# Mutating a minibinder against an Ectocarpus ubiquitously-expressed transcript protein

The target was putative ubiquitously-expressed transcript variant 3 from Ectocarpus.

Target sequence: MSTEDDAAAERADKYEQWVRSVLGPKLEDFRERVAKVEHEMGQYAELKEKLSGIMVREEDGPLEMLTDLGADCFAKVKVQDPSKVFVKVALGFHVEFTLPEAISFADVKRSSLASAAAKLRDSEAEVARDIASAESMIRDLRALGEAVS

Starting binder: QSRRVYKESEFPIFRLYKNGSPAPFIPEKSGKTTEAFVPLPLSSSSSDSDVSVYYEADVEIEKKQ

Predicted structure:
């Protein structure tokens, strides 16, 4: 192999190592962060559906439930005021909301999360393009080294 | 009326397990009613979920006999 062939192969190896150790993990990190944000958006969408269903409930008065816990035990649960819920918000506080207030909170939160997801997706796409460019360069460098051998 | 706000230490949560999973807690006395906050189940909820919604409820655990 000539000195130029060794240099091309060496550069290809360095680029491949960089892609694997730097860009790959970076892409995975953005993908994981997007997935977490989109999962949370789905949770708020489901919350809105359930609260809307409770709001159109025709029965007034307490909700009563009987739940089998196993081990020959049952839980009798009585919700005296089903028009109010408690939502865990920032800093570990639980805030009492009416059903319309909780729905409004969910809508605002979903909008904020959508904006965050869009920014993370843009960053993800940039890293994906960098990987594609690097892999194309690796391919070209390896082809050069192979052609003279 | 004022909006109630609770810190975590002021917010006792009673978790109900569906489909025959045993509760992690067996009551000291049958028939005792305990005020607690009971999760509203979400289909995607997990231990990692940031969305947690609760009803304020009276819970009574009865041993079948």
């Amino acid at each position: 192999m000539s000195t130029e062939d060794d240099a091309a192969a060496e550069r290809a190896d360095k680029y491949e190592q960089w892609v694997r150790s730097v860009l790959g993990p970076k892409l995975e990190d953005f993908r994981e962060r997007v997935a977490k944000v989109e999962h949370e958006m789905g949770q708020y969408a489901e919350l809105k559906e359930k609260l809307s269903g409770i709001m159109v409930r025709e029965e007034d008065g307490p909700l009563e439930m009987l739940t089998d816990l196993g081990a020959d035990c049952f839980a009798k649960v009585k919700v005296q005021d089903p028009s109010k819920v408690f939502v865990k918000v920032a800093l570990g506080f639980h805030v009492e909301f009416t059903l319309p207030e909780a729905i409004s909170f969910a809508d605002v939160k979903r909008s904020s999360l959508a904006s965050a997801a869009a920014k993370l997706r843009d960053s993800e796409a940039e890293v994906a393009r960098d990987i594609a460019s690097a892999e194309s360069m690796i391919r070209d460098l390896r082809a050069l080294g192979e052609a003279v051998s | 009326q004022s909006r109630r706000v609770y810190k975590e230490s002021e917010f006792p949560i009673f978790r109900l397990y569906k489909n025959g999973s045993p509760a992690p807690f067996i009551p000291e006395k049958s028939g005792k009613t305990t005020e607690a906050f009971v999760p509203l189940p979400l289909s995607s909820s997990s231990s990692d979920s940031d969305v947690s919604v609760y009803y304020e409820a009276d819970v009574e655990i009865e041993k079948k006999q």

All structures and binding outcomes here are computed predictions, with no affinity measurements behind them.

## R4M, E8A, F11V and F37W

The binder's R4 formed a salt bridge with target E96 and, like binder F11 and F37, lay against target F86. F11 also touched target H94, while E8 made little contact. Owing to these mutations, the predicted complex weakened greatly, and the starting design remained the running best. W37 reached target H94, but M4 lost the salt bridge and V11 left the interface, which probably outweighed that gain.

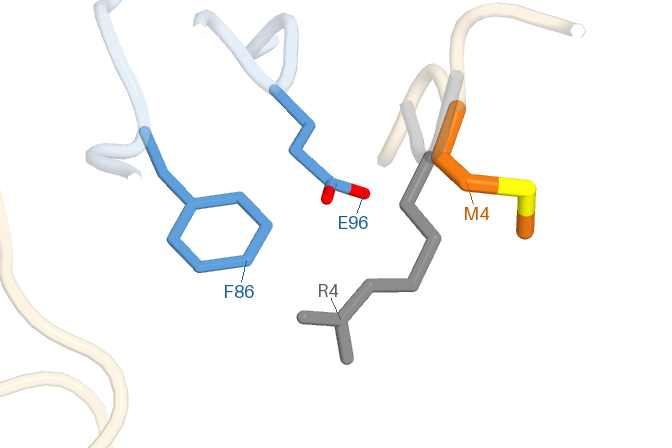
R4M beside target F86 and E96, with the old side chain gray, the new one orange and target residues blue. Here and below, any dashes link polar atoms that lie close in one sampled model; the text goes by what most predictions agree on, which may be fewer bonds.

## Y17F, D58S and I61V

Binder Y17 grazed target D68, D58 paired through its backbone with target K78, and I61 rested on target L69. With these mutations applied, binding was predicted to be maintained, and they were not kept. S58 preserved the pairing, which needs no particular side chain, and the smaller V61 still covered target L69 while also meeting C73.

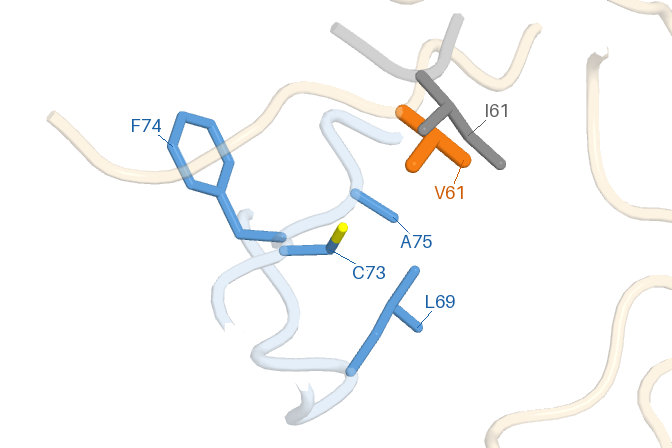
I61V with target L69, C73, F74 and A75.

## F11Y, E62S and K64R

Binder F11 sat on target F86 and H94. E62 and K64 made backbone hydrogen bonds to target F74 and D72, respectively, and K64 leaned on both residues. For predicted binding, this set was harmful and was dropped. The backbone bonds survived, but Y11 had no stable contact and R64 left target F74, suggesting a cost from lost side-chain packing.

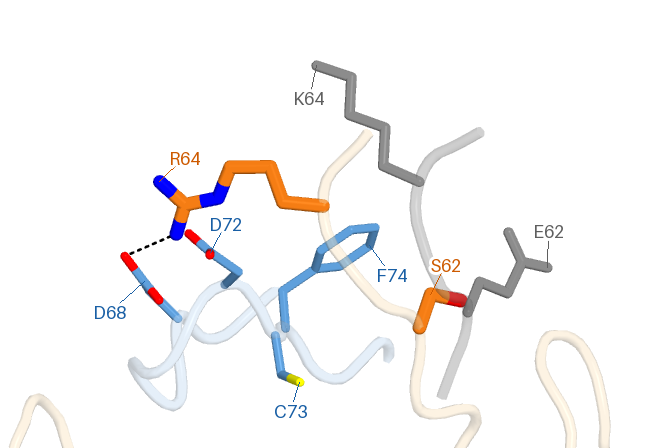
K64R and E62S near target D72 and F74, with the old binder superimposed on the new pose.

## V5M, F11T, F14Y and L42H

Binder V5 covered target F93 and V95, F11 covered F86 and H94, and F14 brushed A75. Binder L42 nestled against target E46, L47 and K50. Judged against the running best, this mutant's predicted hold was looser. M5 kept its partners, but T11 and Y14 had none, and H42 retained only a backbone hydrogen bond to target K50. More polar residues seemed poorly suited to these greasy contacts.

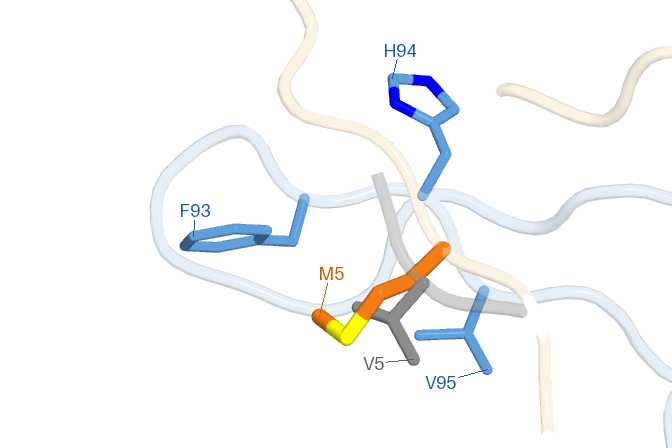
V5M with target F93, H94 and V95.

## Y6W, L16W, D50N and Y55L

Binder Y6 touched target F86, L16 touched V77, and D50 sat near the like-charged E40. Binder Y55 spanned target I54, L63, V79, P82 and V85 and hydrogen-bonded to the P82 backbone. Predicted binding went down with this set. W6 kept its contacts, W16 shifted to target L69, and N50 removed the charge repulsion. L55 held only target V79, so leucine was probably too small for that broad hydrophobic patch.

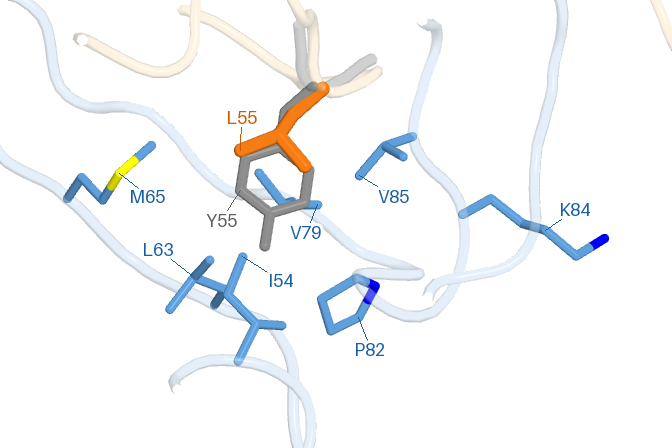
Y55L among target I54, L63, V79, P82 and V85.

## F11M, I26D and S52T

Binder F11 contacted target F86 and H94, I26 had no regular partner, and S52 paired with and lay against target K88. After these mutations, the modelled complex stayed about as strong, so the running best was unchanged. Unlike valine, tyrosine or threonine, M11 stayed on target H94, perhaps through its flexibility. T52 kept the backbone pairing, and D26 remained off the interface.

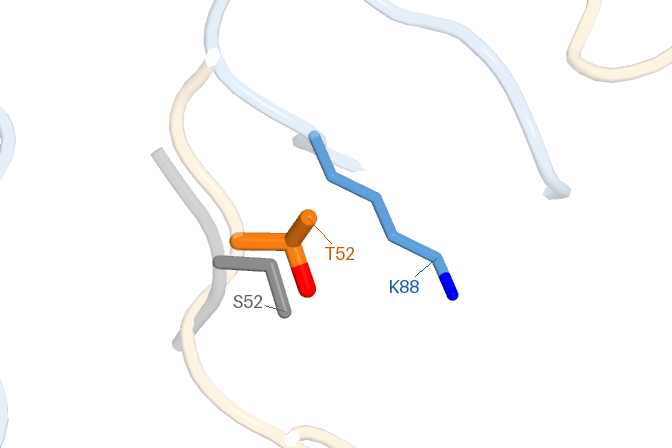
S52T next to target K88.

## A23P, F37Y, L42I and K64E

Binder A23 had no lasting contact, F37 touched target F86, L42 lay on the target helix around L47, and K64 gripped target D72 and F74. With these mutations applied, expected binding was sharply reduced. Y37 stayed put, but I42 lost target L47. E64 detached, and the neighboring binder residues I61 and E62 lost contacts too. Repulsion from target D72 may have peeled away the end of this binder strand.

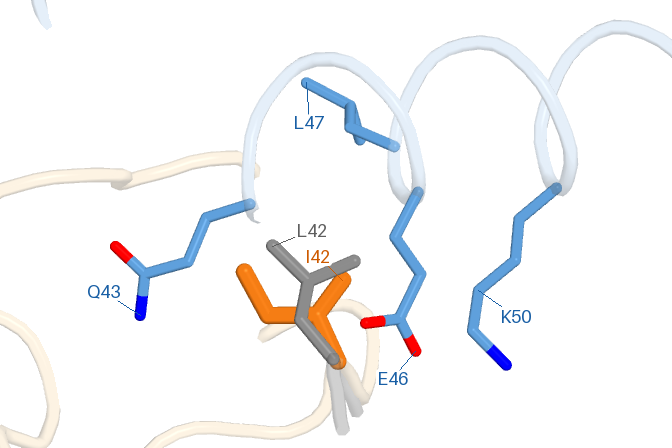
L42I with target Q43, E46, L47 and K50.

## R4F, V51Q and A57E

Binder R4 bridged to target E96, V51 rested on target Q43 and Y44, and A57 sat on target V79. For predicted binding, the combination was severely harmful. No reliable pose emerged, so the new contacts could not be read. Losing a salt bridge, making position 51 polar and putting a charge against a valine were all plausible causes.

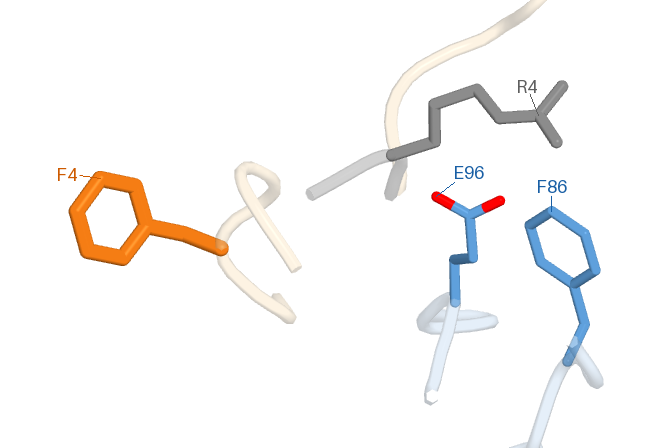
R4F near target F86 and E96, with the mutant superimposed on the earlier design's pose.

## E10D, F11M, S30I and S44G

Binder E10 and S30 had no steady partners, F11 touched target F86 and H94, and the S44 backbone hydrogen-bonded to target H39. Compared with the running best, this mutant's predicted hold was firmer, and it became the new running best. M11 kept target H94, I30 grazed C73, and G44 gave up the hydrogen bond. Elsewhere, binder E8 gained target G92 and H94 and binder L40 gained L47, while other contacts faded. F11M had already appeared in a neutral mutant, so it could not take the credit alone.

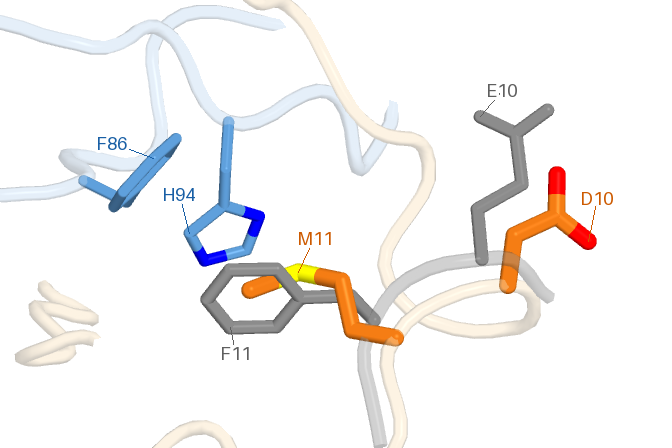
F11M and E10D with target F86 and H94.

## E8V, F14V, V38A and V53A

Binder E8 now touched target G92 and H94, F14 covered L69 and A75, and V38 met V77. Binder V53 fitted among target L47, V85 and V87. The direction of predicted binding was downward, and the set was discarded. A38 kept its contact, but V8 lost target H94, V14 disengaged, and A53 hardly reached its neighbors. The smaller side chains probably left hydrophobic surface uncovered.

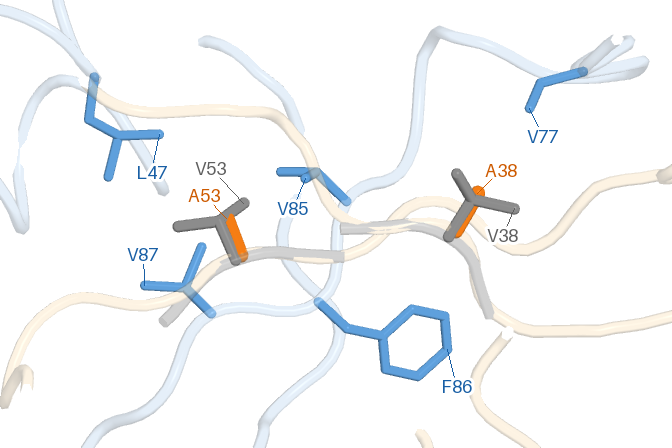
V53A and V38A with target L47, V77, V85 and V87.

## S43D, S52N, A57E and D58G

Binder S43 hydrogen-bonded to target Q43 and E46, S52 bonded to K88 and H94, A57 touched V79, and D58 paired with K78. Owing to these mutations, the predicted complex weakened drastically, leaving no trustworthy pose. D43 may have repelled target E46, and glycine may have loosened the binder strand. Both mutants carrying A57E lacked a dependable pose, which made it a suspect, although it was never tried alone.

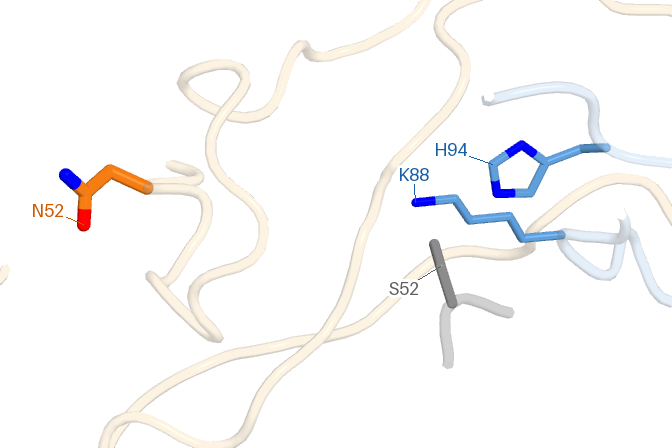
S52N near target K88 and H94, with the mutant overlaid on the earlier design's pose.

## E8K, Y54F, E60D and K63Q

Binder E8 and Y54 both leaned on target H94 and paired with G92 and F86, respectively. Binder E60 paired with target K76, and K63 skimmed D72 through F74. With these mutations applied, predicted binding held level, and none was carried forward. K8 lost its backbone bond, but F54 and D60 reproduced the old contacts, suggesting that the tyrosine hydroxyl and the glutamate's length mattered little.

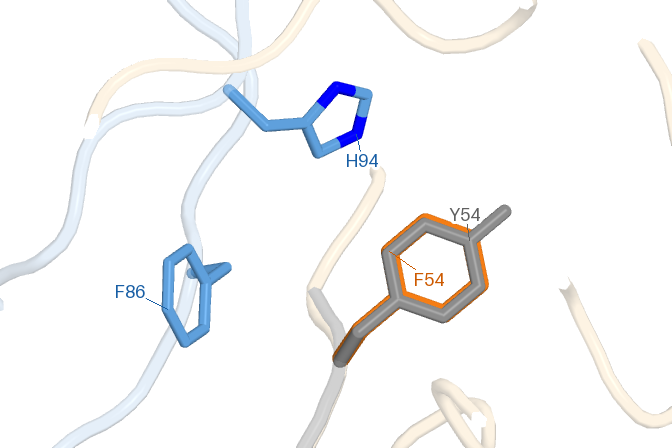
Y54F with target F86 and H94.

## E8F, L42P, V53I and E56Q

Binder E8 met target G92 and H94, L42 lay on E46 and L47, V53 sat among L47, V85 and V87, and E56 was peripheral. For expected binding, these mutations were detrimental. F8, I53 and Q56 each added packing, with I53 reaching target L51. P42, however, came off the target helix and binder S43 lost a hydrogen bond, so proline may have distorted that loop.

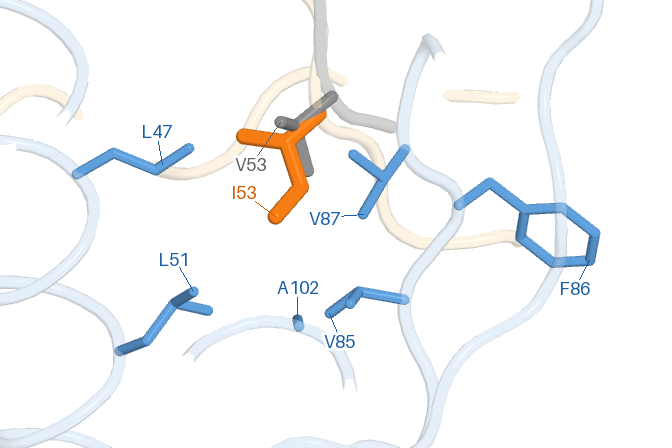
V53I among target L47, L51, V85 and V87.

## S2P, I26D and E62K

Binder S2 and I26 had no persistent contacts. E62 paired with and rested on target F74 and formed a salt bridge with target K76. Judged against the running best, the mutant's modelled grip was firmer, and it took over that role. K62 kept target F74 but lost the salt bridge, P2 and D26 stayed off the interface, and binder F25 gained target L69. The contacts did not clearly explain the improvement.

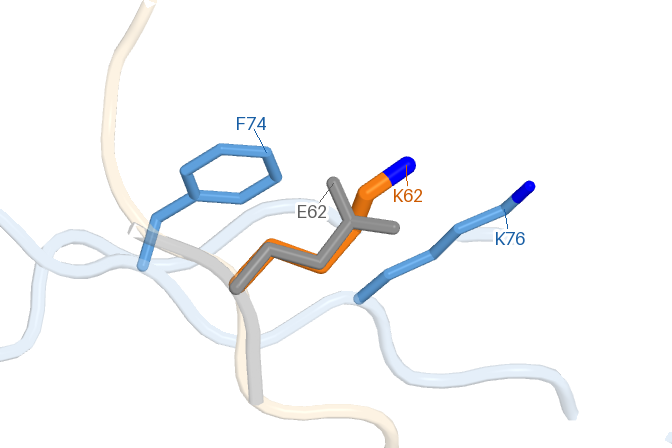
E62K beside target F74 and K76.

## E8N, M11I, E56F and V59S

Binder E8 and M11 touched target H94, E56 grazed V79 and F86, and V59 covered V77. Predicted binding moved steeply downward. N8 added hydrogen bonds, I11 kept target H94 and F56 settled on F86, but S59 only skimmed V77. Placing a small polar residue on that hydrophobic spot was a likely cost, alongside contacts lost by binder Y17 and I30.

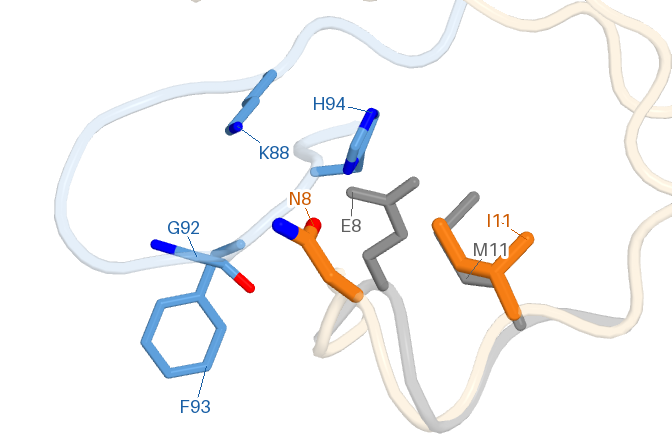
E8N and M11I with target K88, G92, F93 and H94.

## R4Y, F25K and I61Y

Binder R4 made its salt bridge to target E96, F25 covered L69, A71 and C73, and I61 touched L69. Owing to these mutations, the computed complex weakened. Y61 added target A75, and Y4 preserved the packing and backbone bonds but not the salt bridge. K25 left the interface, probably because its charge suited that nonpolar patch poorly.

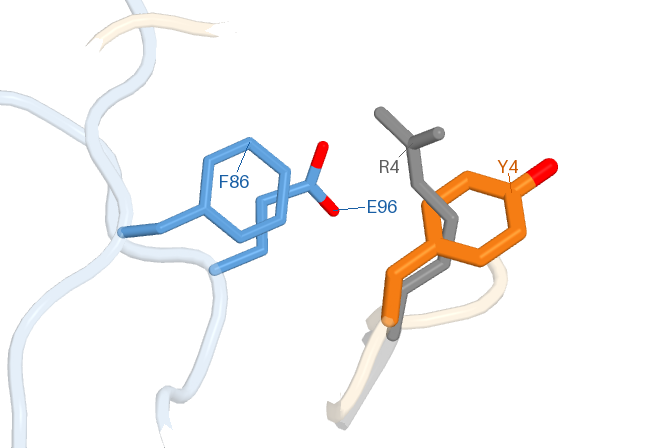
R4Y with target F86 and E96.

## K7R, P22R and D58E

Binder K7 lay on target F93, P22 on L69, and D58 paired with K78. With these mutations applied, binding was expected to be about the same, and the running best stood. R7 and E58 kept the old contacts. R22 added a hydrogen bond to the target's D68 backbone, perhaps offset by binder Y17 leaving target T67.

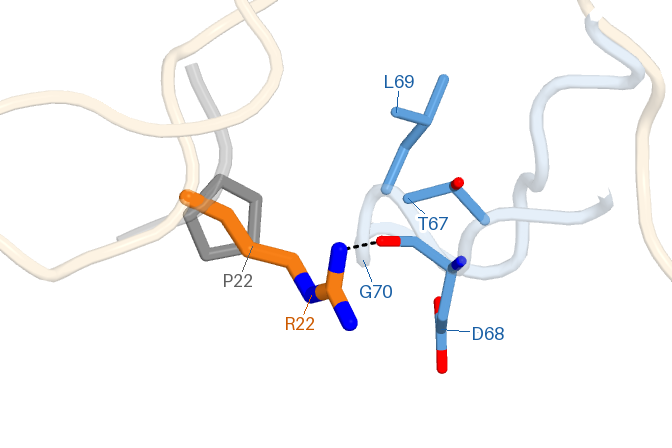
P22R with target T67, D68, L69 and G70.

## R4L, V5P, E60Q and K64R

Binder R4 held target F86 and E96, V5 covered F93 and V95, and E60 paired with K76. Binder K64 touched target D72 and C73 and formed a salt bridge with D68. For predicted binding, the set was harmful and was rejected. Q60 kept its pairing, but L4 detached, P5 lost target V95, and R64 lost C73 and the salt bridge. Proline lacks a backbone NH and may have disrupted the binder's first strand.

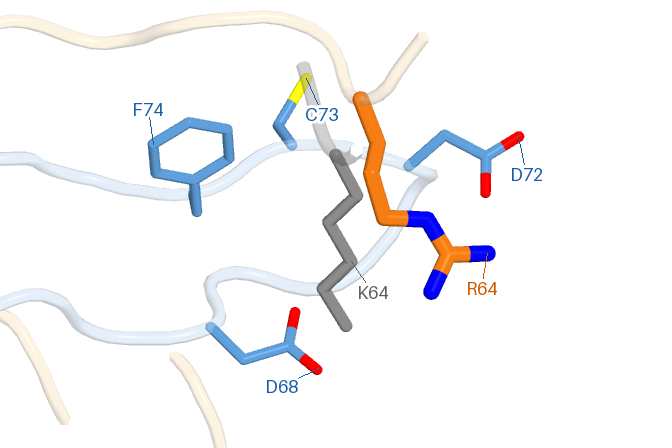
K64R with target D68, D72, C73 and F74.

## What the predictions favor for this target

The best design overall carried S2P, E10D, F11M, I26D, S30I, S44G and E62K. It had a confidently modelled interface and was predicted to bind better than the start.

Final binder: QPRRVYKESDMPIFRLYKNGSPAPFDPEKIGKTTEAFVPLPLSGSSSDSDVSVYYEADVEIKKKQ

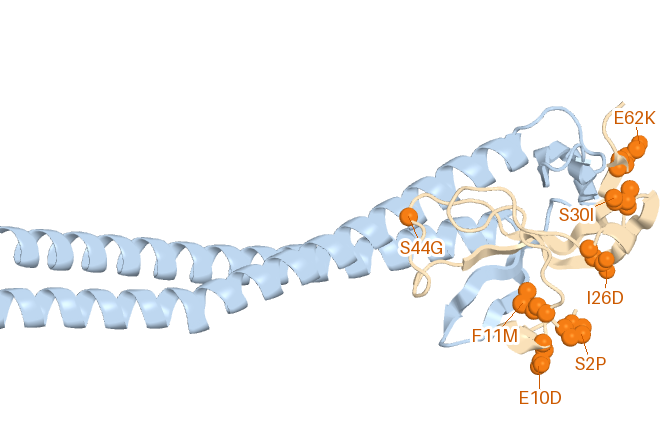
The whole final complex, with the target pale blue, the binder pale orange and side chains that differ from the start as orange spheres.

The predictions favored backbone pairing along the target's strands, with binder positions 4 to 8 running beside target G92 to E96, 52 and 54 beside K88 and F86, and 58 to 64 beside K78 to D72. Conservative swaps at binder 52, 54, 58 and 60 were tolerated.

Between those bonds, the models favored hydrophobic side chains on the binder: valine at 53 for target L47, V85 and V87, a large aromatic at 55 for the patch around V79, alanine at 57, and valine at 59 for V77. They also favored leucine at 42 against the target helix, phenylalanine at 14 and 25 near target L69, and methionine or phenylalanine at 11 for target H94. Arginine at binder 4 and lysine at 64 suited target E96 and D68/D72, and every mutant replacing either was predicted to bind worse.

Since mutations always came in groups, these preferences remain inferences. The predictions argued against shrinking or polarizing the hydrophobic anchors, placing acids at binder 43, 57 or 64, and introducing proline at 5 or 42.